A minibinder against a HIT family protein

The surface that the binder covers is mostly loop, with a tyrosine, a proline and a phenylalanine in a row, and it extends onto helices bearing isoleucines and charged side chains. It belongs to a HIT family protein from Candidatus Hepatoplasma crinochetorum. The binder, a helical protein of 92 residues, meets it mainly through helices 3, 4 and 5.

Target sequence: MEKEIFLKIIEGKTEALKLYEDNLLIVIMDIYPFNPGHILIIPKIWKENIYQEDDKTILALFKTAKKISDLQEKKLKAKGTKILFNNGAFAGQKVFHTHMHIIPFFDGQTSQRLNNLSIEEIYQMLKK

Starting binder sequence: MREEIDAVADALAAALGLSMEQRNRIARRAAERAGGGDPRAVAVELHREVFRRRPLLSEDQYSDMMHGLERAAREEFGLSDDEIYRLAREAQ

Backbone model:
């Protein structure tokens, strides 16, 4: 079976800009960010979407999402974050492996500045 | 590669209500910046064209276009997942 991109990243077969990893989750930069610093939180055990996830994993996802939102505020000056799952193709799911989007939002001045930076530069800001 | 350039230009034109002249200008620019057909360079320039316009797109339109580009890079241009990840980072 040909593995999808998130499984390849979890197995170390494809590089990603990783911010955090534990036994349950991996946290990476989205390479198609809607805004600078758009982050994905991905359970390491494959399930198609949130409908198949157990409560322990769902709790871990949201606890981690809060930490990532705090990081985006502190390191990037995000003024707010959108936290969402796309569950099912009709809802915009493109990779059928559960992942939570944490999308930061900025005032105009910060947005203009961050949009001049590469994804690698944003990643380094988040790591520091 | 011309087909993928035209597909992206058409998608942007439909999403943004562009004239045929505006659509053709996008396609011509992508072809010129890619330097005559190196698949990786074409992929980078197409990603740049969509990324540059993301504030004008809905989240769904942007996601559809970027994943379409990813699929084309893999299936039509023969790029590996590692190459696709690197070029997507480069295009930003």

All structures and binding changes here are computational predictions, not experimental observations. Every swap is made in the binder, and each variant is built on and compared with the running best, initially the starting design.

1. Lysine goes in place of Arg54, a helix 3 residue that hydrogen-bonds to target Asn115 and the backbone of target Phe34. In silico, affinity declines sharply relative to the running best. No reliable bound structure emerges. Lysine keeps the positive charge, so the position probably depends on the reach and multiple hydrogen-bond donors of arginine's guanidinium group.

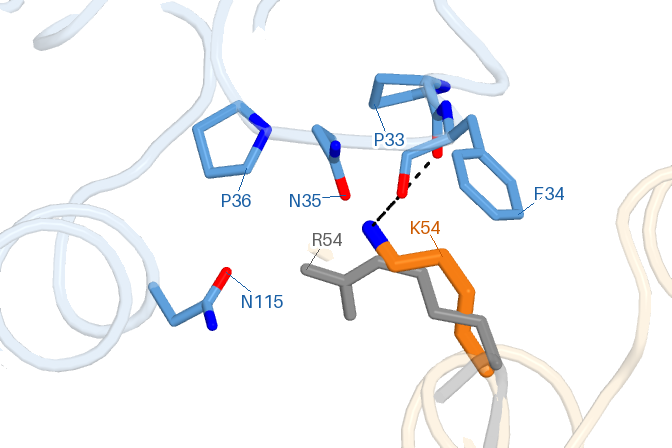
Lysine in place of Arg54 near target Pro33, Phe34 and Asn115, with the old side chain gray, the new one orange and target residues blue. In every panel, a dashed line is a polar contact in that particular model; the description keeps to bonds found in a majority of the models.

2. Valine goes in place of Ile84, which sits on helix 5 and only grazes target Tyr32. Were the binder to take on this swap, the predicted result would be a large loss of binding. The model cannot place the variant with confidence. So faint a contact does not explain this; valine, smaller and a poor helix former, may support helix 5 less well.

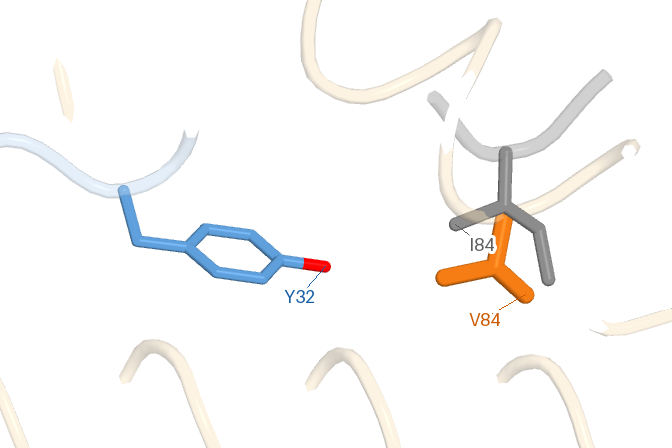
Valine in place of Ile84, beside target Tyr32.

3. This variant has asparagine in place of Arg54, lysine in place of Glu59 and leucine in place of Ile84. On the target, Arg54 bonds to Phe34 and Asn115, Glu59 of helix 4 rests against Phe34, and Ile84 brushes Tyr32. Predicted binding is greatly diminished, and no dependable complex forms. Losing Arg54 could be enough, given variant 1, but the effects cannot be separated.

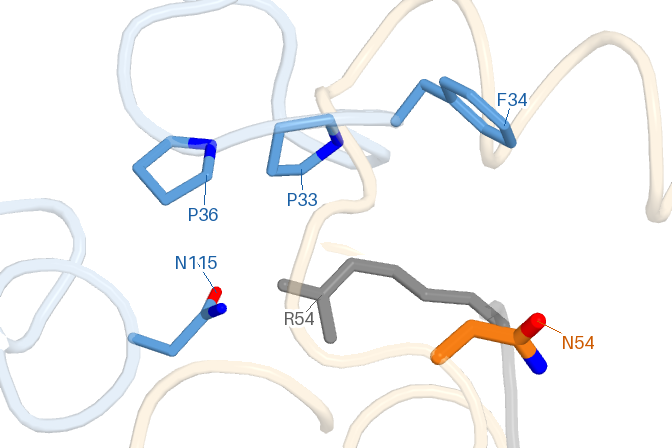
Asparagine in place of Arg54, with the variant overlaid on the earlier design's pose near target Pro33, Phe34, Pro36 and Asn115.

4. Phenylalanine goes in place of Glu59, the helix 4 residue lying against target Phe34. In silico, affinity improves greatly over the running best. The ring keeps that contact and also reaches target His38, Leu84, His101 and Ile103, a largely nonpolar patch that likely suits it much better than a carboxylate. Elsewhere, binder Tyr62 gains a hydrogen bond to the backbone of target Tyr32, and binder Tyr85 leaves target Ile9. This variant becomes the running best.

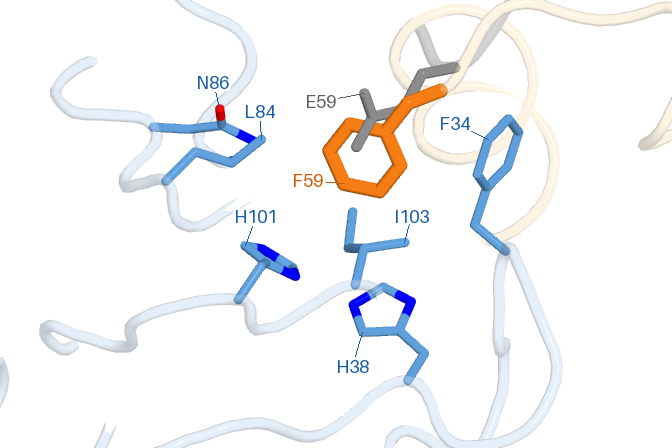
Phenylalanine in place of Glu59, among target Phe34, His38, Leu84, Asn86, His101 and Ile103.

5. Tryptophan goes in place of Tyr62, proline in place of Tyr85 and asparagine in place of Arg89. Tyr62, on helix 4, lies across target Tyr32, Pro33 and Phe34, hydrogen-bonding to their stretch of backbone. On helix 5, Tyr85 touches target Glu15, Ala16 and Ile31, and Arg89 forms salt bridges with target Glu15 and Glu120. Adopting these swaps would be expected to weaken binding. Trp62 keeps most of tyrosine's contacts, but Pro85 retains only target Ile31 and Asn89 gives up the salt bridges. These losses, and proline's tendency to disrupt helices, may all contribute.

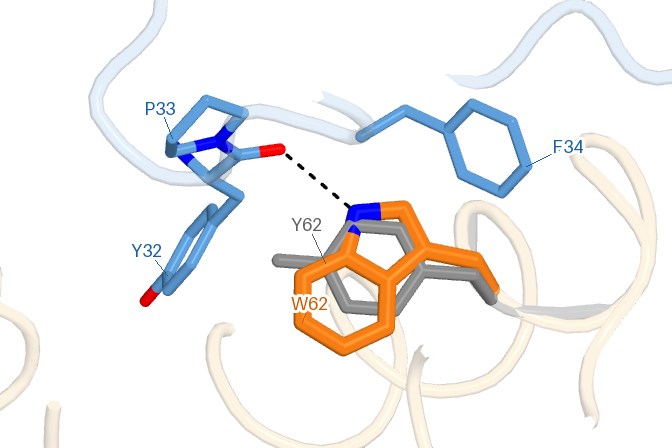
Tryptophan in place of Tyr62, beside target Tyr32, Pro33 and Phe34.

6. Threonine goes in place of Leu57, a loop residue in light contact with target Phe34. Modelled binding is greatly diminished. Threonine touches Phe34 just as lightly, but other contacts shift: binder Tyr62 loses its bond to target Tyr32, binder Asp81 leaves target Ile5, and binder Tyr85 trades target Glu15 for Ile5, Ile9 and Thr14. Leucine may shape the loop that positions the helices.

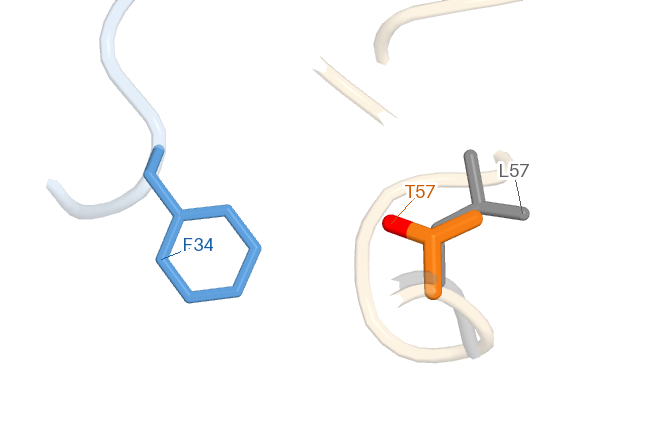
Threonine in place of Leu57, near target Phe34.

7. This variant has glutamate in place of Phe59, valine in place of Tyr62 and glycine in place of Met66, all on helix 4. Phe59 fills the nonpolar patch, Tyr62 spans target Tyr32 to Phe34, and Met66 leans on target Tyr32. In silico, affinity falls far below the running best, with no credible docked arrangement. Stripping so much nonpolar surface from one helix is a likely cause, and glycine may also loosen that helix.

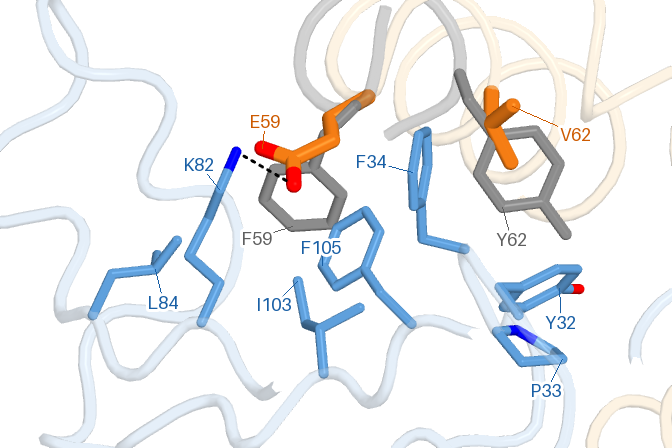
Glutamate in place of Phe59 and valine in place of Tyr62, near target Tyr32, Pro33, Phe34, Leu84 and Ile103.

8. Phenylalanine goes in place of Asp64, lysine in place of Arg86 and methionine in place of Gln92. Asp64, on helix 4, forms a salt bridge with target Lys94, while Arg86, on helix 5, has no lasting target contact. The terminal Gln92 bonds to the backbone of target Ile31 and touches target Pro33. Together, the swaps would bring a large predicted loss of binding. Phe64 only skims Lys94, and Met92 meets target Pro33 and Ile119 without the hydrogen bond. Binder Glu70 also loses its bond to target Tyr32. The added nonpolar contact apparently cannot make up for these polar links.

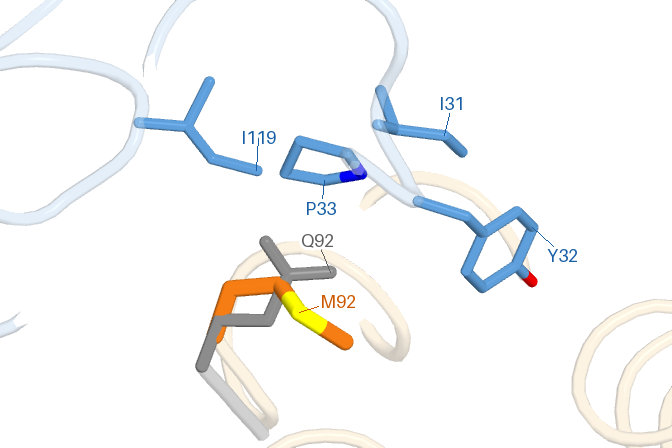
Methionine in place of Gln92, near target Ile31, Tyr32, Pro33 and Ile119.

9. Isoleucine goes in place of Leu57, the loop residue that grazes target Phe34. Predicted binding is diminished. The faint contact persists and binder His47 settles against target Tyr32, so the contacts do not explain the decline. Isoleucine and threonine both branch at the beta carbon, which this loop may accommodate poorly.

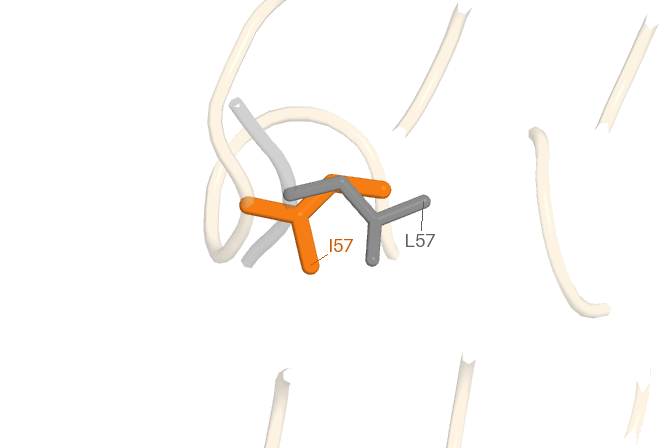
Isoleucine in place of Leu57, with no target residue near enough to draw.

10. Phenylalanine goes in place of His47, on helix 3 at the fringe of target Tyr32. In silico, affinity is on par with the running best, and the swap is not kept. Phe47 sits more fully against Tyr32 and binder Arg89 reaches target Leu17, while binder Phe59 loses target Leu84. The gains and the loss may offset each other.

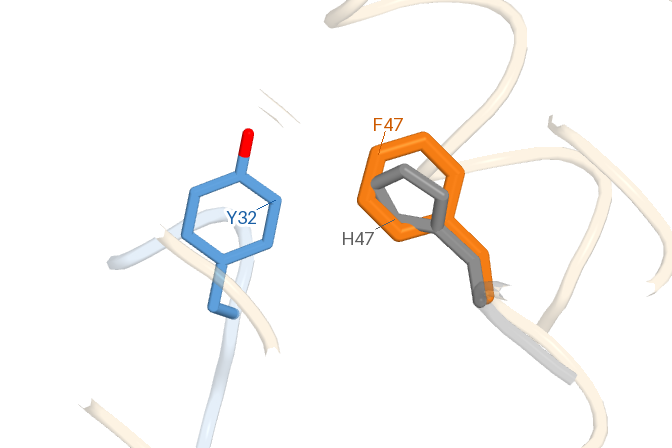
Phenylalanine in place of His47, beside target Tyr32.

11. Tyrosine goes in place of Arg86, which makes no persistent target contact from helix 5. Were the binder to take on this swap, essentially no change in binding would be expected. Tyr86 touches and hydrogen-bonds to target Glu15, and binder His47 closes on target Tyr32. The new bond may do little more than replace one to water. The running best stands.

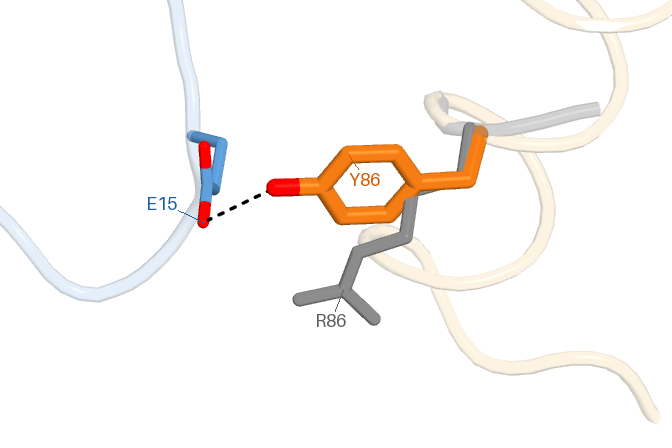
Tyrosine in place of Arg86, beside target Glu15.

12. This variant has leucine in place of Tyr62, lysine in place of Arg89 and tryptophan in place of Gln92. On the target, Tyr62 covers Tyr32 to Phe34, Arg89 pairs with Glu15 and Glu120, and Gln92 bonds to Ile31. Computed binding is greatly diminished. Leu62 reaches only Phe34, Lys89 keeps only Glu120, and binder Phe59 loses target His38. Trp92 spreads over target Pro33, Pro36, Ser118 and Ile119 and bonds to the backbone of target Leu117, but this seemingly fails to repay the losses.

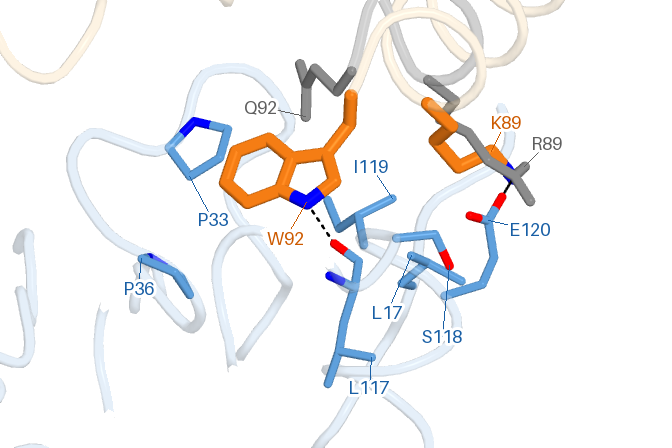
Tryptophan in place of Gln92 and lysine in place of Arg89, near target Pro33, Pro36, Leu117, Ile119 and Glu120.

13. Methionine goes in place of Arg54, the helix 3 hydrogen-bond partner of target Phe34 and Asn115. In silico, affinity drops steeply relative to the running best, and the binding mode becomes uncertain. Methionine is long but donates no side-chain hydrogen bonds. Taken with the lysine result, this suggests that neither length nor charge alone replaces the guanidinium group.

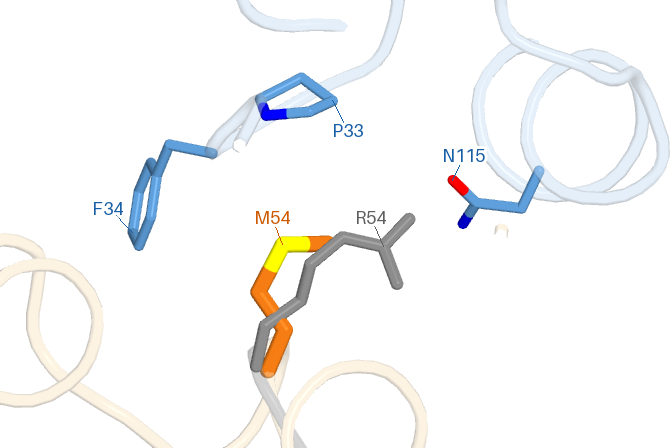
Methionine in place of Arg54, near target Pro33, Phe34 and Asn115.

14. Valine goes in place of Ala30, phenylalanine in place of His47 and phenylalanine in place of Tyr62. Ala30, on helix 2, has no stable target contact, His47 brushes target Tyr32, and Tyr62 covers target Tyr32 to Phe34 with hydrogen bonds to the backbone. Taking on these swaps would improve predicted binding. Val30 stays off the target, Phe47 rests on Tyr32, and Phe62 keeps the ring contacts without the hydrogen bonds. Among other shifts, binder Arg54 gains a bond to the backbone of target Pro33, and binder Phe59 loses target Leu84. The ring at 62 thus seems to matter more than the hydroxyl. Phe47 alone is neutral in variant 10, and no single swap can be credited. All three pass into the new running best.

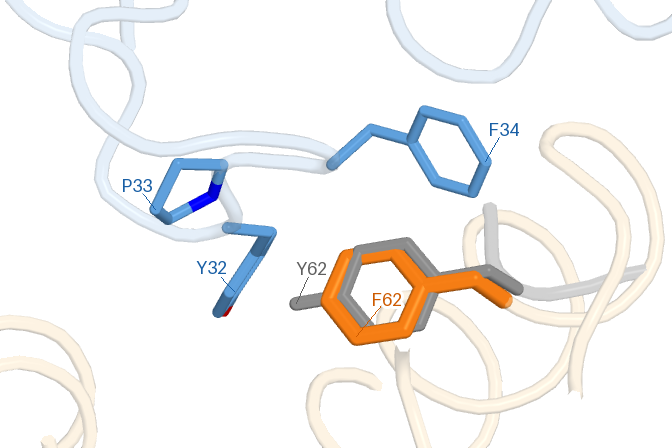
Phenylalanine in place of Tyr62, beside target Tyr32, Pro33 and Phe34.

15. Glutamate goes in place of Gln22, methionine in place of Phe59 and aspartate in place of Glu76. Gln22 on helix 2 and Glu76 on helix 4 make no sustained target contact, while Phe59 touches target Phe34, His38, His101 and Ile103. Modelled binding is roughly preserved, and the running best stands. Met59 keeps Phe34 and Ile103 but leaves the histidines, suggesting that the nonpolar partners matter most.

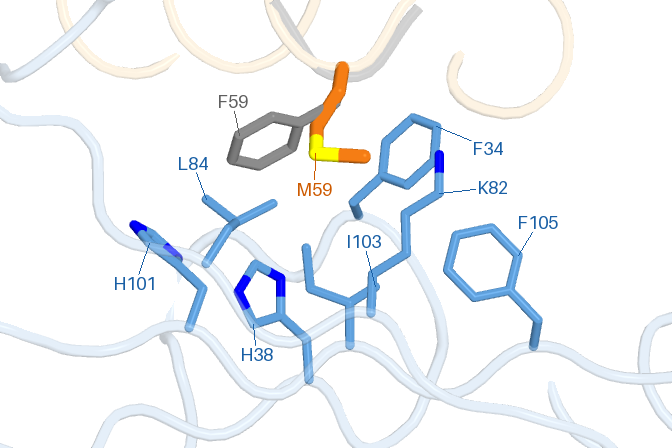
Methionine in place of Phe59, among target Phe34, His38, Leu84, His101 and Ile103.

16. Methionine goes in place of Phe59 as the only swap, replacing the ring that meets target Phe34, His38, His101 and Ile103. In silico, affinity is about level with the running best, which is retained. Met59 again touches Phe34 and Ile103. With the swap isolated, a flexible hydrophobic side chain appears to serve about as well here as an aromatic one.

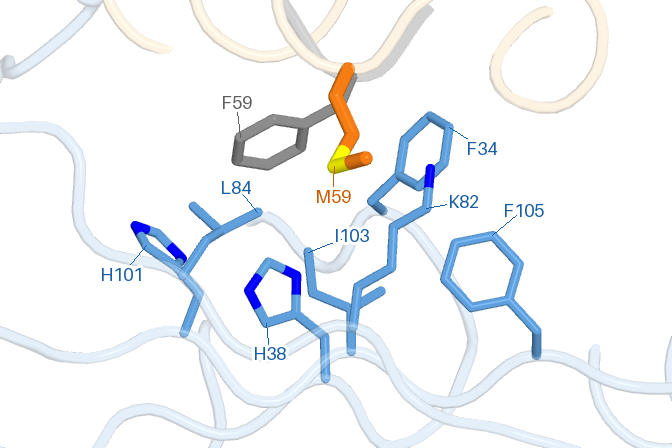
Methionine in place of Phe59, with target Phe34, His38, Lys82, Leu84, His101, Ile103 and Phe105.

The best design overall is variant 14, which is predicted to bind far better than the start. It carries phenylalanine in place of Glu59 from variant 4, together with valine in place of Ala30 and phenylalanine in place of both His47 and Tyr62.

Final binder sequence: MREEIDAVADALAAALGLSMEQRNRIARRVAERAGGGDPRAVAVELFREVFRRRPLLSFDQFSDMMHGLERAAREEFGLSDDEIYRLAREAQ

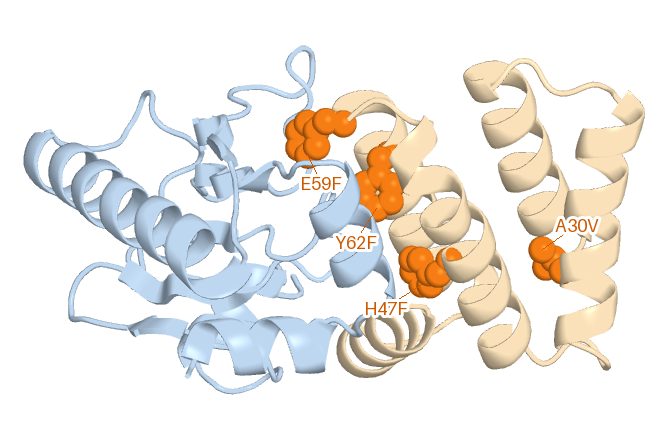
The whole final complex, with the target pale blue, the binder pale orange and the side chains that differ from the start as orange spheres.

The predictions favor a binder that surrounds the target's Tyr32, Pro33 and Phe34 loop. They favor arginine at binder position 54, bonding to that loop's backbone and to target Asn115, and a large hydrophobic residue at 59, phenylalanine or methionine, against target Phe34 and Ile103. An aromatic ring at 62 spans the loop and appears not to need a hydroxyl, while 47 accepts histidine or phenylalanine.

Around this core, binder Asp64 and Arg89 pair with target Lys94 and Glu120, binder Tyr85 covers target Ile5, Ile9 and Ile31, and binder Gln92 bonds to the backbone of Ile31. Variants that replace these residues are predicted to bind less well, though always with several swaps at once, so the weight of each is uncertain. The predictions disfavor replacing binder Arg54, leaving glutamate at 59, putting a beta-branched residue at 57 or trimming Ile84 to valine. The last two positions hardly meet the target, yet even conservative swaps there lower predicted binding.